# Designing a minibinder against a Suppressor of fused-like protein

Our target is a Suppressor of fused-like domain-containing protein from Saccharopolyspora.

Target sequence: MNLDVLRAHYARFLGDITESQSEDEIEIAQWVRPEFASVSTLGLCRKRITVIYPQELVCSVKPEQAGAAQVLVRATLEVIASSGRGMVHQSVISNPEPLLAETQIHGVLVAAHPYLDDEFNVLFGPEKSVLVDVMTLIPLTAAEAARARGGNAEELLDAFEAANPDLTDVTRPSAL

Starting binder sequence: MSLKELKKAHEELNGKEMTPKEALEKYNFKPGPKPPPLPPDGFIVIVTDEDDPDKRYALIISKDENGNVKMELKEI

The two are predicted to dock like this:
């Protein structure tokens, strides 16, 4: 797949690129808009991993928290690399210790982006072929990660809908 | 649900004149979470291979342009 098409897709939704870095054929880029910053992958969709659809990762956080999004995206890439498998929706990565220093964030939920238009979540090619499933990493506290891993991801999503926490703020308290 | 049941459903139903919901119900499969690329009337069924817990499979159930069920079985 031509990554220029993916780059244009990101630019349409994530704002202006502020920096990028490439490692092992995957570019990890930072994007900014007034409401949040995002860290995204470009090139994961080319990797030889088992997937439902070719995929990329995005994590959106408060503009001053971009370093946290870098950590979460890279941690997820390590999980993918070690398993040889892509992520699936509503899966959870969790850790007994915080993934982010000085926060309550112990994991991520893989989901559609909670704030961007639905068009962001999929890059289509010609004739509605799926080029990329754009998977958002939602930072989770320990209690939230535990709830979702117990087979209750839908209950967690209901709790988010009820409590309406700021899912871009890695310093937020648990919604549970 | 087992990988054997997913393989059997794939072999017997792919291309048949039925809806994705009818195919799901015929084998009494429990659908998993839909990825956004899957259309609203589609379903996905995910199982772990009981003979190899390191392998997972997805049966992707959708509708083709002719109204027939379309099934794709793949390792994930």
């Amino acid at each position: 797949m031509n990554l220029d098409v993916l780059r244009a897709h990101y630019a349409r939704f994530l704002g202006d690129i502020t920096e990028s870095q490439s490692e092992d054929e995957i570019e990890i880029a930072q994007w900014v808009r007034p409401e949040f910053a995002s860290v995204s992958t470009l090139g994961l969709c080319r990797k030889r991993i088992t997937v439902i659809y070719p995929q990329e990762l995005v994590c959106s956080v408060k503009p001053e928290q971009a370093g946290a999004a870098q950590v979460l995206v890279r941690a997820t890439l390590e999980v993918i690399a070690s398993s040889g498998r892509g992520m699936v929706h509503q899966s959870v990565i969790s850790n007994p210790e915080p993934l982010l220093a000085e926060t309550q964030i112990h994991g991520v939920l893989v989901a559609a982006h909670p704030y961007l238009d639905d068009e962001f979540n999929v890059l289509f090619g010609p004739e509605k072929s799926v080029l990329v499933d754009v998977m958002t990493l939602i930072p989770l506290t320990a209690a939230e990660a535990a709830r979702a891993r117990g087979g209750n991801a839908e209950e967690l999503l209901d709790a988010f809908e009820a409590a309406n926490p700021d899912l871009t703020d890695v310093t937020r308290p648990s919604a549970l | 649900m087992s990988l054997k049941e997913l393989k059997k459903a794939h072999e017997e139903l792919n291309g048949k004149e039925m809806t994705p919901k009818e195919a799901l119900e015929k084998y009494n499969f429990k659908p998993g979470p839909k990825p956004p690329p899957l259309p609203p009337d589609g379903f996905i069924v995910i199982v772990t291979d009981e003979d190899d817990p390191d392998k997972r499979y997805a049966l992707i159930i959708s509708k083709d342009e002719n109204g027939n069920v379309k099934m794709e079985l793949k390792e994930i």

Every structure and binding effect we discuss is a computed prediction, not a measurement, and could be mistaken.

## 1. K4S and P37G

We begin with two substitutions in the binder. K4, in the first helix, has no lasting contact with the target, while the loop residue P37 rests against target Y53, V122, V130 and D133. Relative to the starting design, our initial baseline, predicted affinity is raised.

S4 makes no regular contact either, but the G37 backbone hydrogen-bonds to target D133. Next door, binder P36 gains target D133 and M135, and P35 trades target H89 for I52. Glycine plausibly lets the loop settle closer, though we cannot separate the two substitutions. Both go into the baseline.

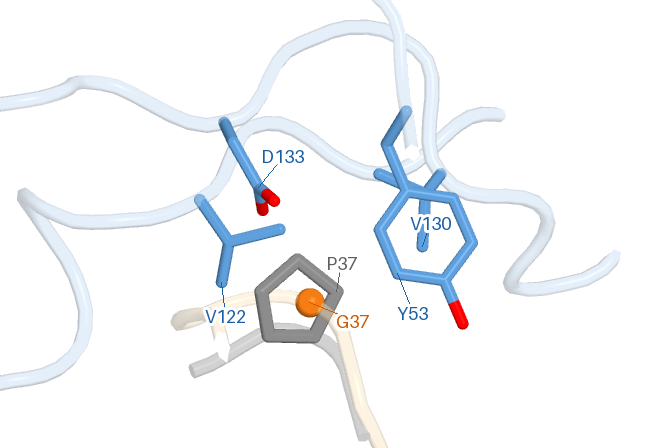
P37G beside target Y53, V122, V130 and D133, with the old side chain gray, the new one orange and target residues blue. In every panel, a dashed line is a polar contact in that particular model; the description keeps to bonds found in a majority of the models.

## 2. P35Q

In the same binder loop, P35 lies against target I52 and Y53. Versus the baseline, the P35Q mutant is predicted to be a much stronger binder.

Q35 touches target I52, V88 and H89 and hydrogen-bonds to the H89 backbone. The binder's K34 backbone also bonds to H89, and its E75 meets target T50. Glutamine probably suits this spot because its amide can pair with exposed backbone while its stem lies along nonpolar neighbours. We carry Q35 forward.

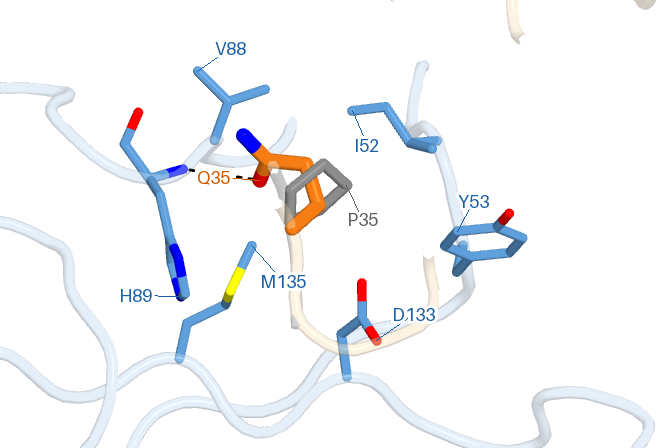
P35Q among target I52, Y53, V88, H89, D133 and M135.

## 3. I46Y

Now we move to the binder's first strand, where I46 makes no consistent contact with the target. With I46Y, affinity is expected to increase.

The tyrosine reaches target I52 and V88, and binder Q35 picks up target Y53. Two hydrogen bonds disappear, from binder K74 to the target V51 backbone and from the binder I76 backbone to target T50. Covering hydrophobic surface with a longer, aromatic side chain apparently outweighs that loss. Y46 joins the baseline.

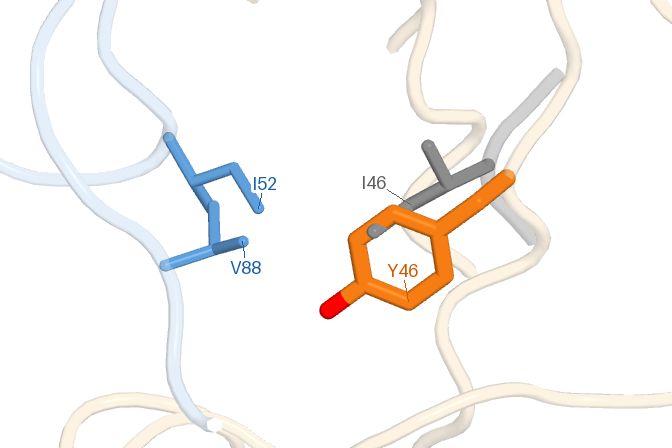
I46Y next to target I52 and V88.

## 4. L38N

Binder L38, in the loop, only grazes target Y53. Modelling places L38N far below the baseline.

No reliable bound arrangement emerges, and so faint a contact hardly explains that. Perhaps leucine helps hold the loop in shape in a way that the polar asparagine cannot. We keep L38.

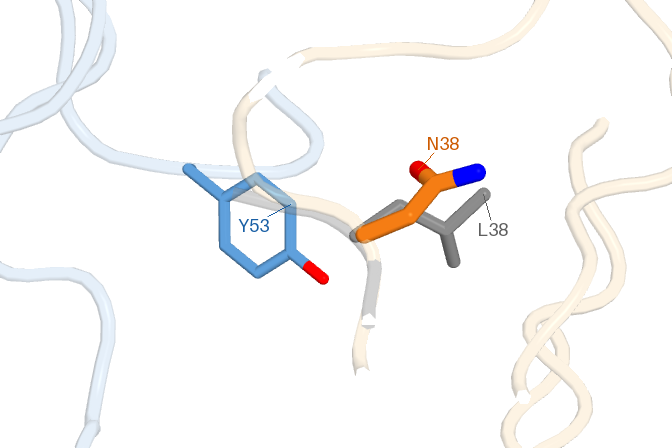
L38N near target Y53.

## 5. M71L

M71 sits on the binder's third strand, without any persistent target contact. Predicted affinity for the M71L mutant stays about the same.

Leucine does not engage the target either. Exchanging one hydrophobic residue for another away from the interface seems to matter little, and the baseline retains M71.

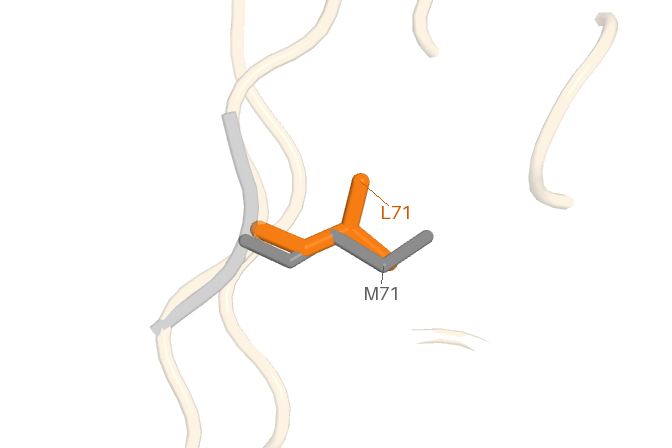
M71L, with no target residue close enough to be drawn.

## 6. Q35P

Consider Q35P, which puts proline back in the binder loop. In the baseline, Q35 touches target Y53, V88 and H89 and hydrogen-bonds to the H89 backbone. Predicted affinity is sharply lowered.

Proline holds on to Y53 alone. It has no hydrogen-bond donor and little reach, which likely accounts for the drop and mirrors mutant 2. Q35 stays.

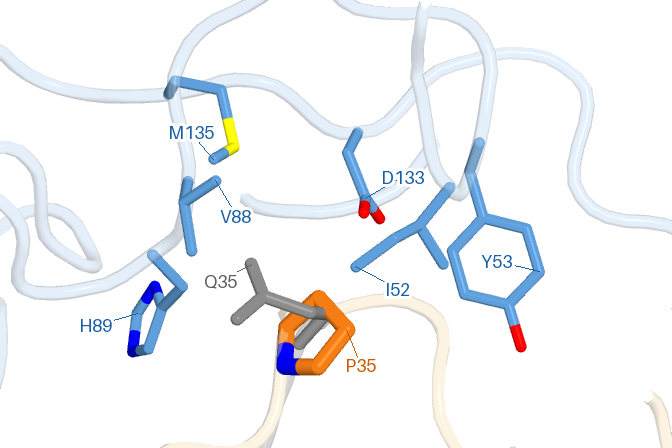
Q35P among target I52, Y53, V88, H89, D133 and M135.

## 7. Y46R

On the binder's first strand, Y46 covers target I52 and V88. Against the baseline, the Y46R mutant is computed to be a far weaker binder.

The model cannot place it on the target with confidence. Arginine is long enough, but it would bring a charge to hydrophobic surface, presumably at a high cost in lost hydration. We stay with tyrosine.

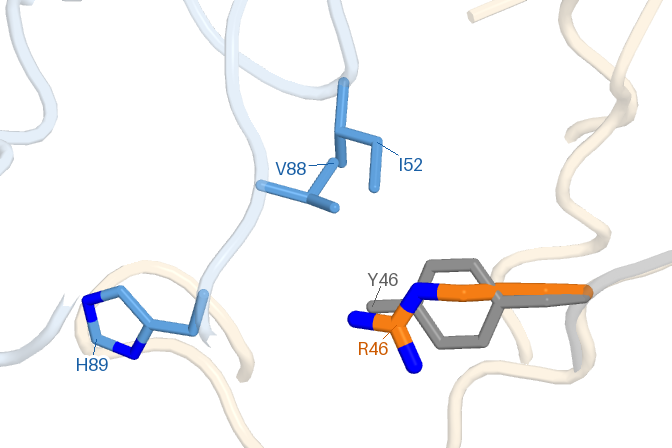
Y46R laid onto the baseline's pose, near target I52, V88 and H89.

## 8. G37K

Binder G37 hydrogen-bonds through its backbone to target D133. With G37K, we expect affinity to decrease steeply.

You might imagine a salt bridge to D133, but no trustworthy complex appears. The starting design accommodates a compact proline here, whereas a long, charged lysine may be hard to fit beside target V122 and V130 without displacing the loop. G37 remains.

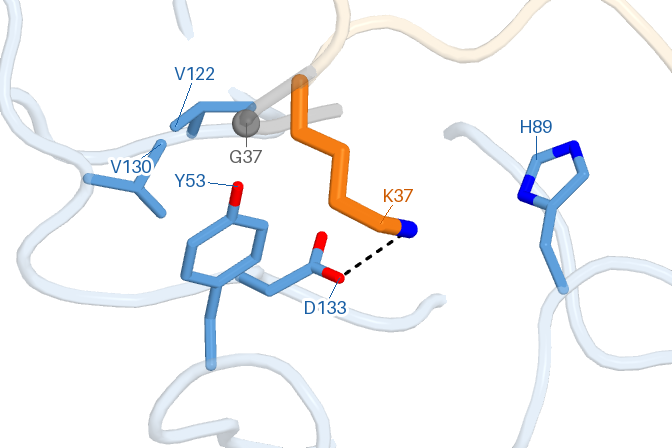
G37K near target Y53, H89, V122, V130 and D133.

## 9. I44P and I60R

Binder I44 and I60, on the first and second strands, both press against target I52. Modelling puts the mutant carrying I44P and I60R well beneath the baseline.

Its binding mode is left uncertain. Proline tends to disrupt a strand, and arginine would set a charge beside a hydrophobic side chain. Either could be responsible, or both, and we adopt neither.

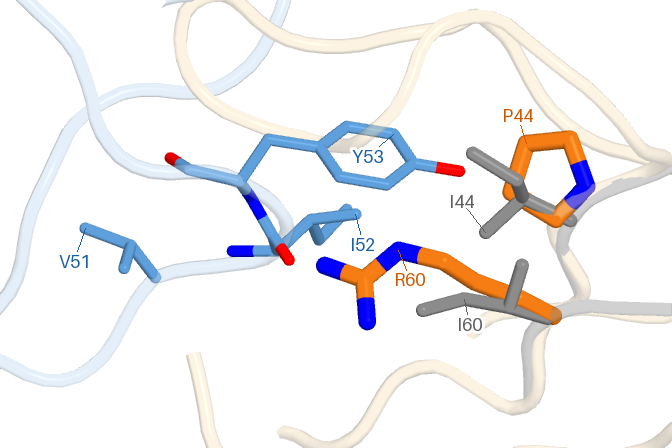
I44P and I60R laid onto the baseline's pose, near target V51, I52 and Y53.

## 10. Y46L and A58Q

Here we change binder Y46, which contacts target I52 and V88, together with second-strand A58, which also contacts I52. Predicted affinity for the Y46L and A58Q mutant goes down a long way.

We get no dependable picture of the complex. Leucine may fall short of the target, as isoleucine does, but designs with I46 still dock in the model. That casts suspicion on the larger, polar Q58 crowding I52, although nothing isolates it. The baseline is unchanged.

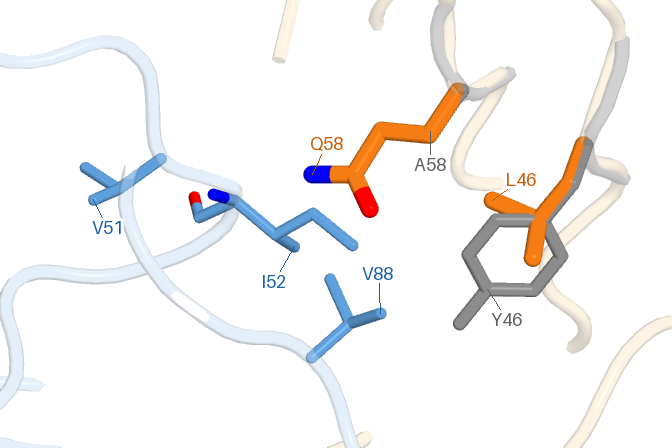
Y46L and A58Q laid onto the baseline's pose, near target V51, I52 and V88.

## 11. Q35L

Take Q35L, replacing the binder glutamine that lies against target Y53, V88 and H89 and bonds to the H89 backbone. Relative to the baseline, computed affinity is greatly lowered.

The mutant finds no convincing position on the target. Leucine is similar in size to glutamine but has no amide, suggesting that nonpolar contact alone is a poor replacement for the hydrogen bond. We keep glutamine.

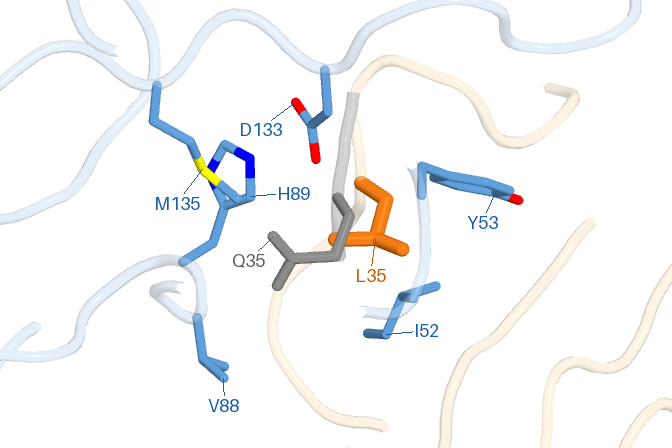
Q35L among target I52, Y53, V88, H89, D133 and M135.

## 12. I76E

The binder's C-terminal residue, I76, leans on target I52. Versus the baseline, the I76E mutant is predicted to bind much more weakly.

The model offers no secure placement for it. Glutamate would swap a hydrophobic contact for a negative charge, next to the chain's own terminal carboxylate, and I52 is probably a poor neighbour for that. I76 is retained.

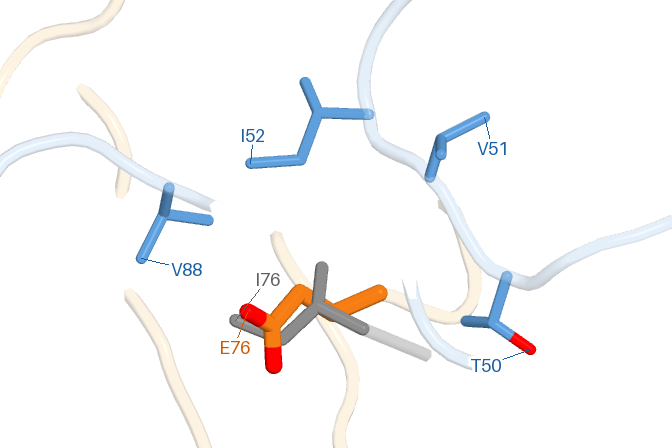
I76E near target T50, V51, I52 and V88.

## 13. E75V

One residue earlier, on the binder's third strand, E75 just brushes target T50 and V51. With E75V, affinity is expected to decrease, though less drastically than with I76E.

Valine keeps only a faint contact with T50. The contacts do not really explain the result, but this edge of the interface may prefer a longer or more polar residue. We leave E75 in place.

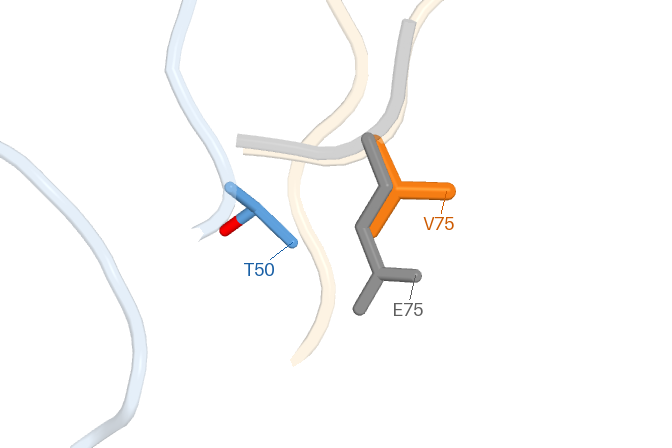
E75V beside target T50.

## 14. P36K and G37M

Back in the binder loop, P36 sits against target H89, N121 and D133, and the G37 backbone bonds to D133. The calculation ranks P36K with G37M far below the baseline.

K36 contacts target D118 and V122 instead, while M37 touches target Y53, V122 and D133 without the backbone bond. Binder K34 loses its bond to target H89, and Q35 loses target Y53 and V88. The two larger side chains seem to push the loop out of register, though we cannot apportion the blame. Neither is kept.

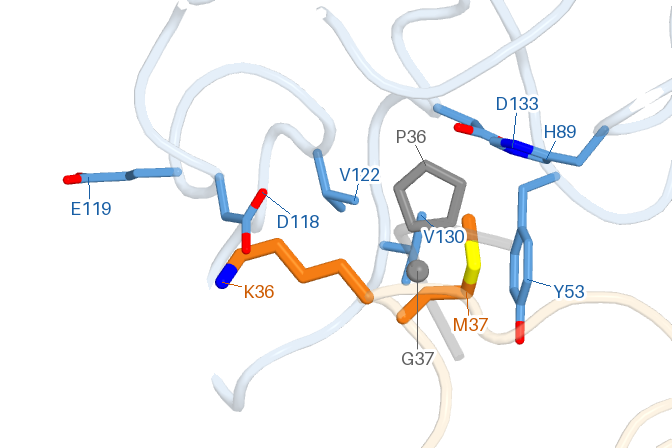
P36K and G37M near target Y53, H89, D118, E119, V122, V130 and D133.

## 15. Q35P and M71L

This mutant combines Q35P with M71L. Binder Q35 engages target Y53, V88 and H89, including the H89 backbone, while M71 has no regular partner on the target. Predicted affinity goes down markedly.

P35 again touches only Y53, and L71 stays out of the interface. Binder P33 also loses target H89, and Y46 loses target I52. Since Q35P alone gives a large drop and M71L alone is about neutral, the proline is the likely cause. The baseline stands.

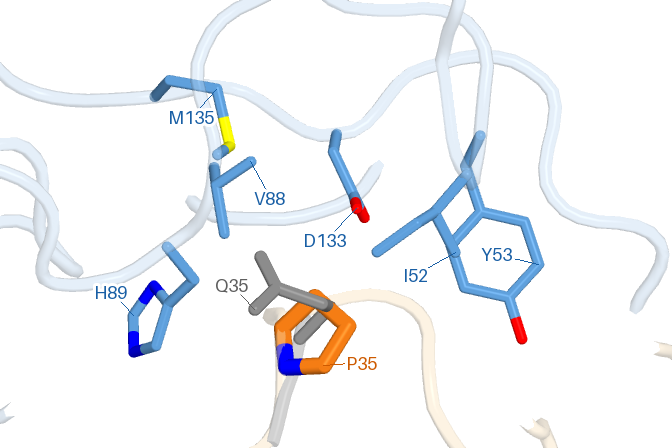
Q35P among target I52, Y53, V88, H89, D133 and M135.

## 16. Q35W

Consider Q35W, a large aromatic residue where the binder's glutamine meets target Y53, V88 and H89 and bonds to the H89 backbone. Modelled affinity is lowered substantially.

Tryptophan spreads over target I52, Y53, V88, H89, D133 and M135, but lacks that hydrogen bond. Binder P33 and K34 lose their hold on target H89, and P36 loses target D133. So a side chain can touch more of the target while apparently prying its neighbours away. Q35 stays.

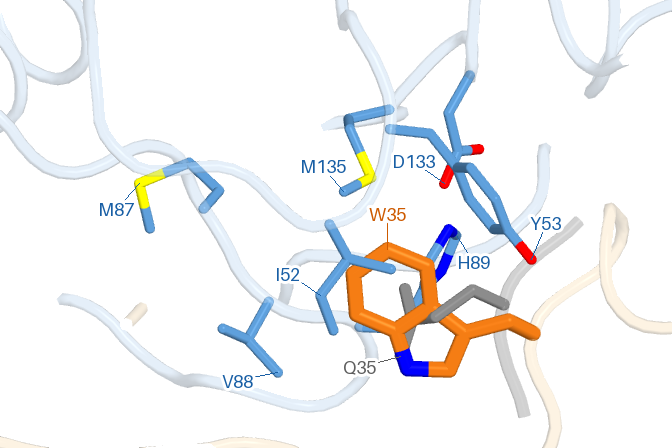
Q35W among target I52, Y53, M87, V88, H89, D133 and M135.

## 17. Q35G

Q35G removes the binder side chain that touches target Y53, V88 and H89 and bonds to the H89 backbone. Compared with the baseline, this mutant is expected to be a far weaker binder.

No well-defined complex emerges. Glycine offers neither the amide nor the packing, and may loosen the loop as well. We keep Q35.

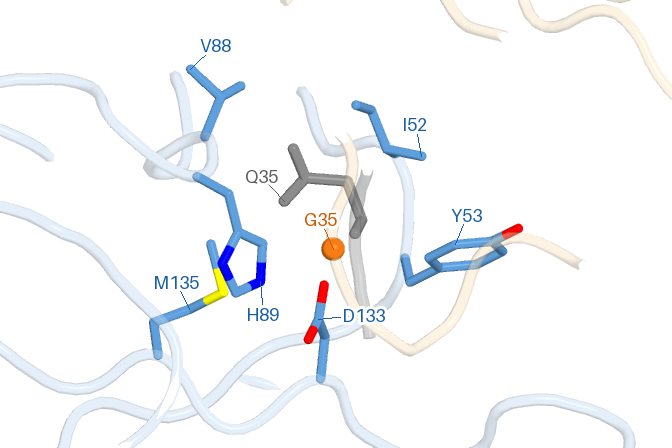
Q35G among target I52, Y53, V88, H89, D133 and M135.

## What this target wants

The best design overall is mutant 3, carrying K4S, P35Q, P37G and I46Y. It has a confidently modelled interface and is predicted to bind far more strongly than the starting design.

Final binder sequence: MSLSELKKAHEELNGKEMTPKEALEKYNFKPGPKQPGLPPDGFIVYVTDEDDPDKRYALIISKDENGNVKMELKEI

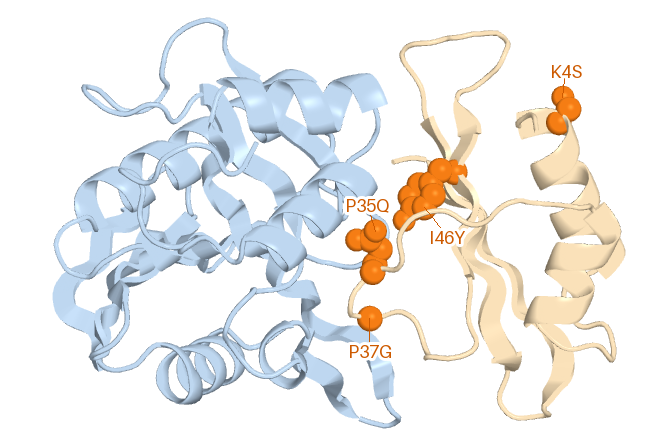
The whole final complex, with the target pale blue, the binder pale orange and side chains that differ from the start as orange spheres.

The predictions favor two anchoring regions. One is the binder loop from P33 to G37, which runs along target H89, Q90, N121 and D133. Position 35 wants glutamine, apparently for its hydrogen bond to the target H89 backbone, and proline, leucine, tryptophan and glycine all fare much worse. The favored loop also has proline at 36, glycine at 37 bonding to target D133, and leucine at 38.

The other is a hydrophobic cradle around target I52, built from binder I44, Y46, A58, I60 and I76, with the tyrosine extending to target V88. Hydrogen bonds from binder K74 to the target I52 backbone and from the binder D54 backbone to target R85 complete the interface, and glutamate is preferred to valine at binder position 75.

The predictions argue against charged side chains around target I52, long side chains at binder positions 36 and 37, and bulk that adds contacts at the expense of the loop's hydrogen bonds.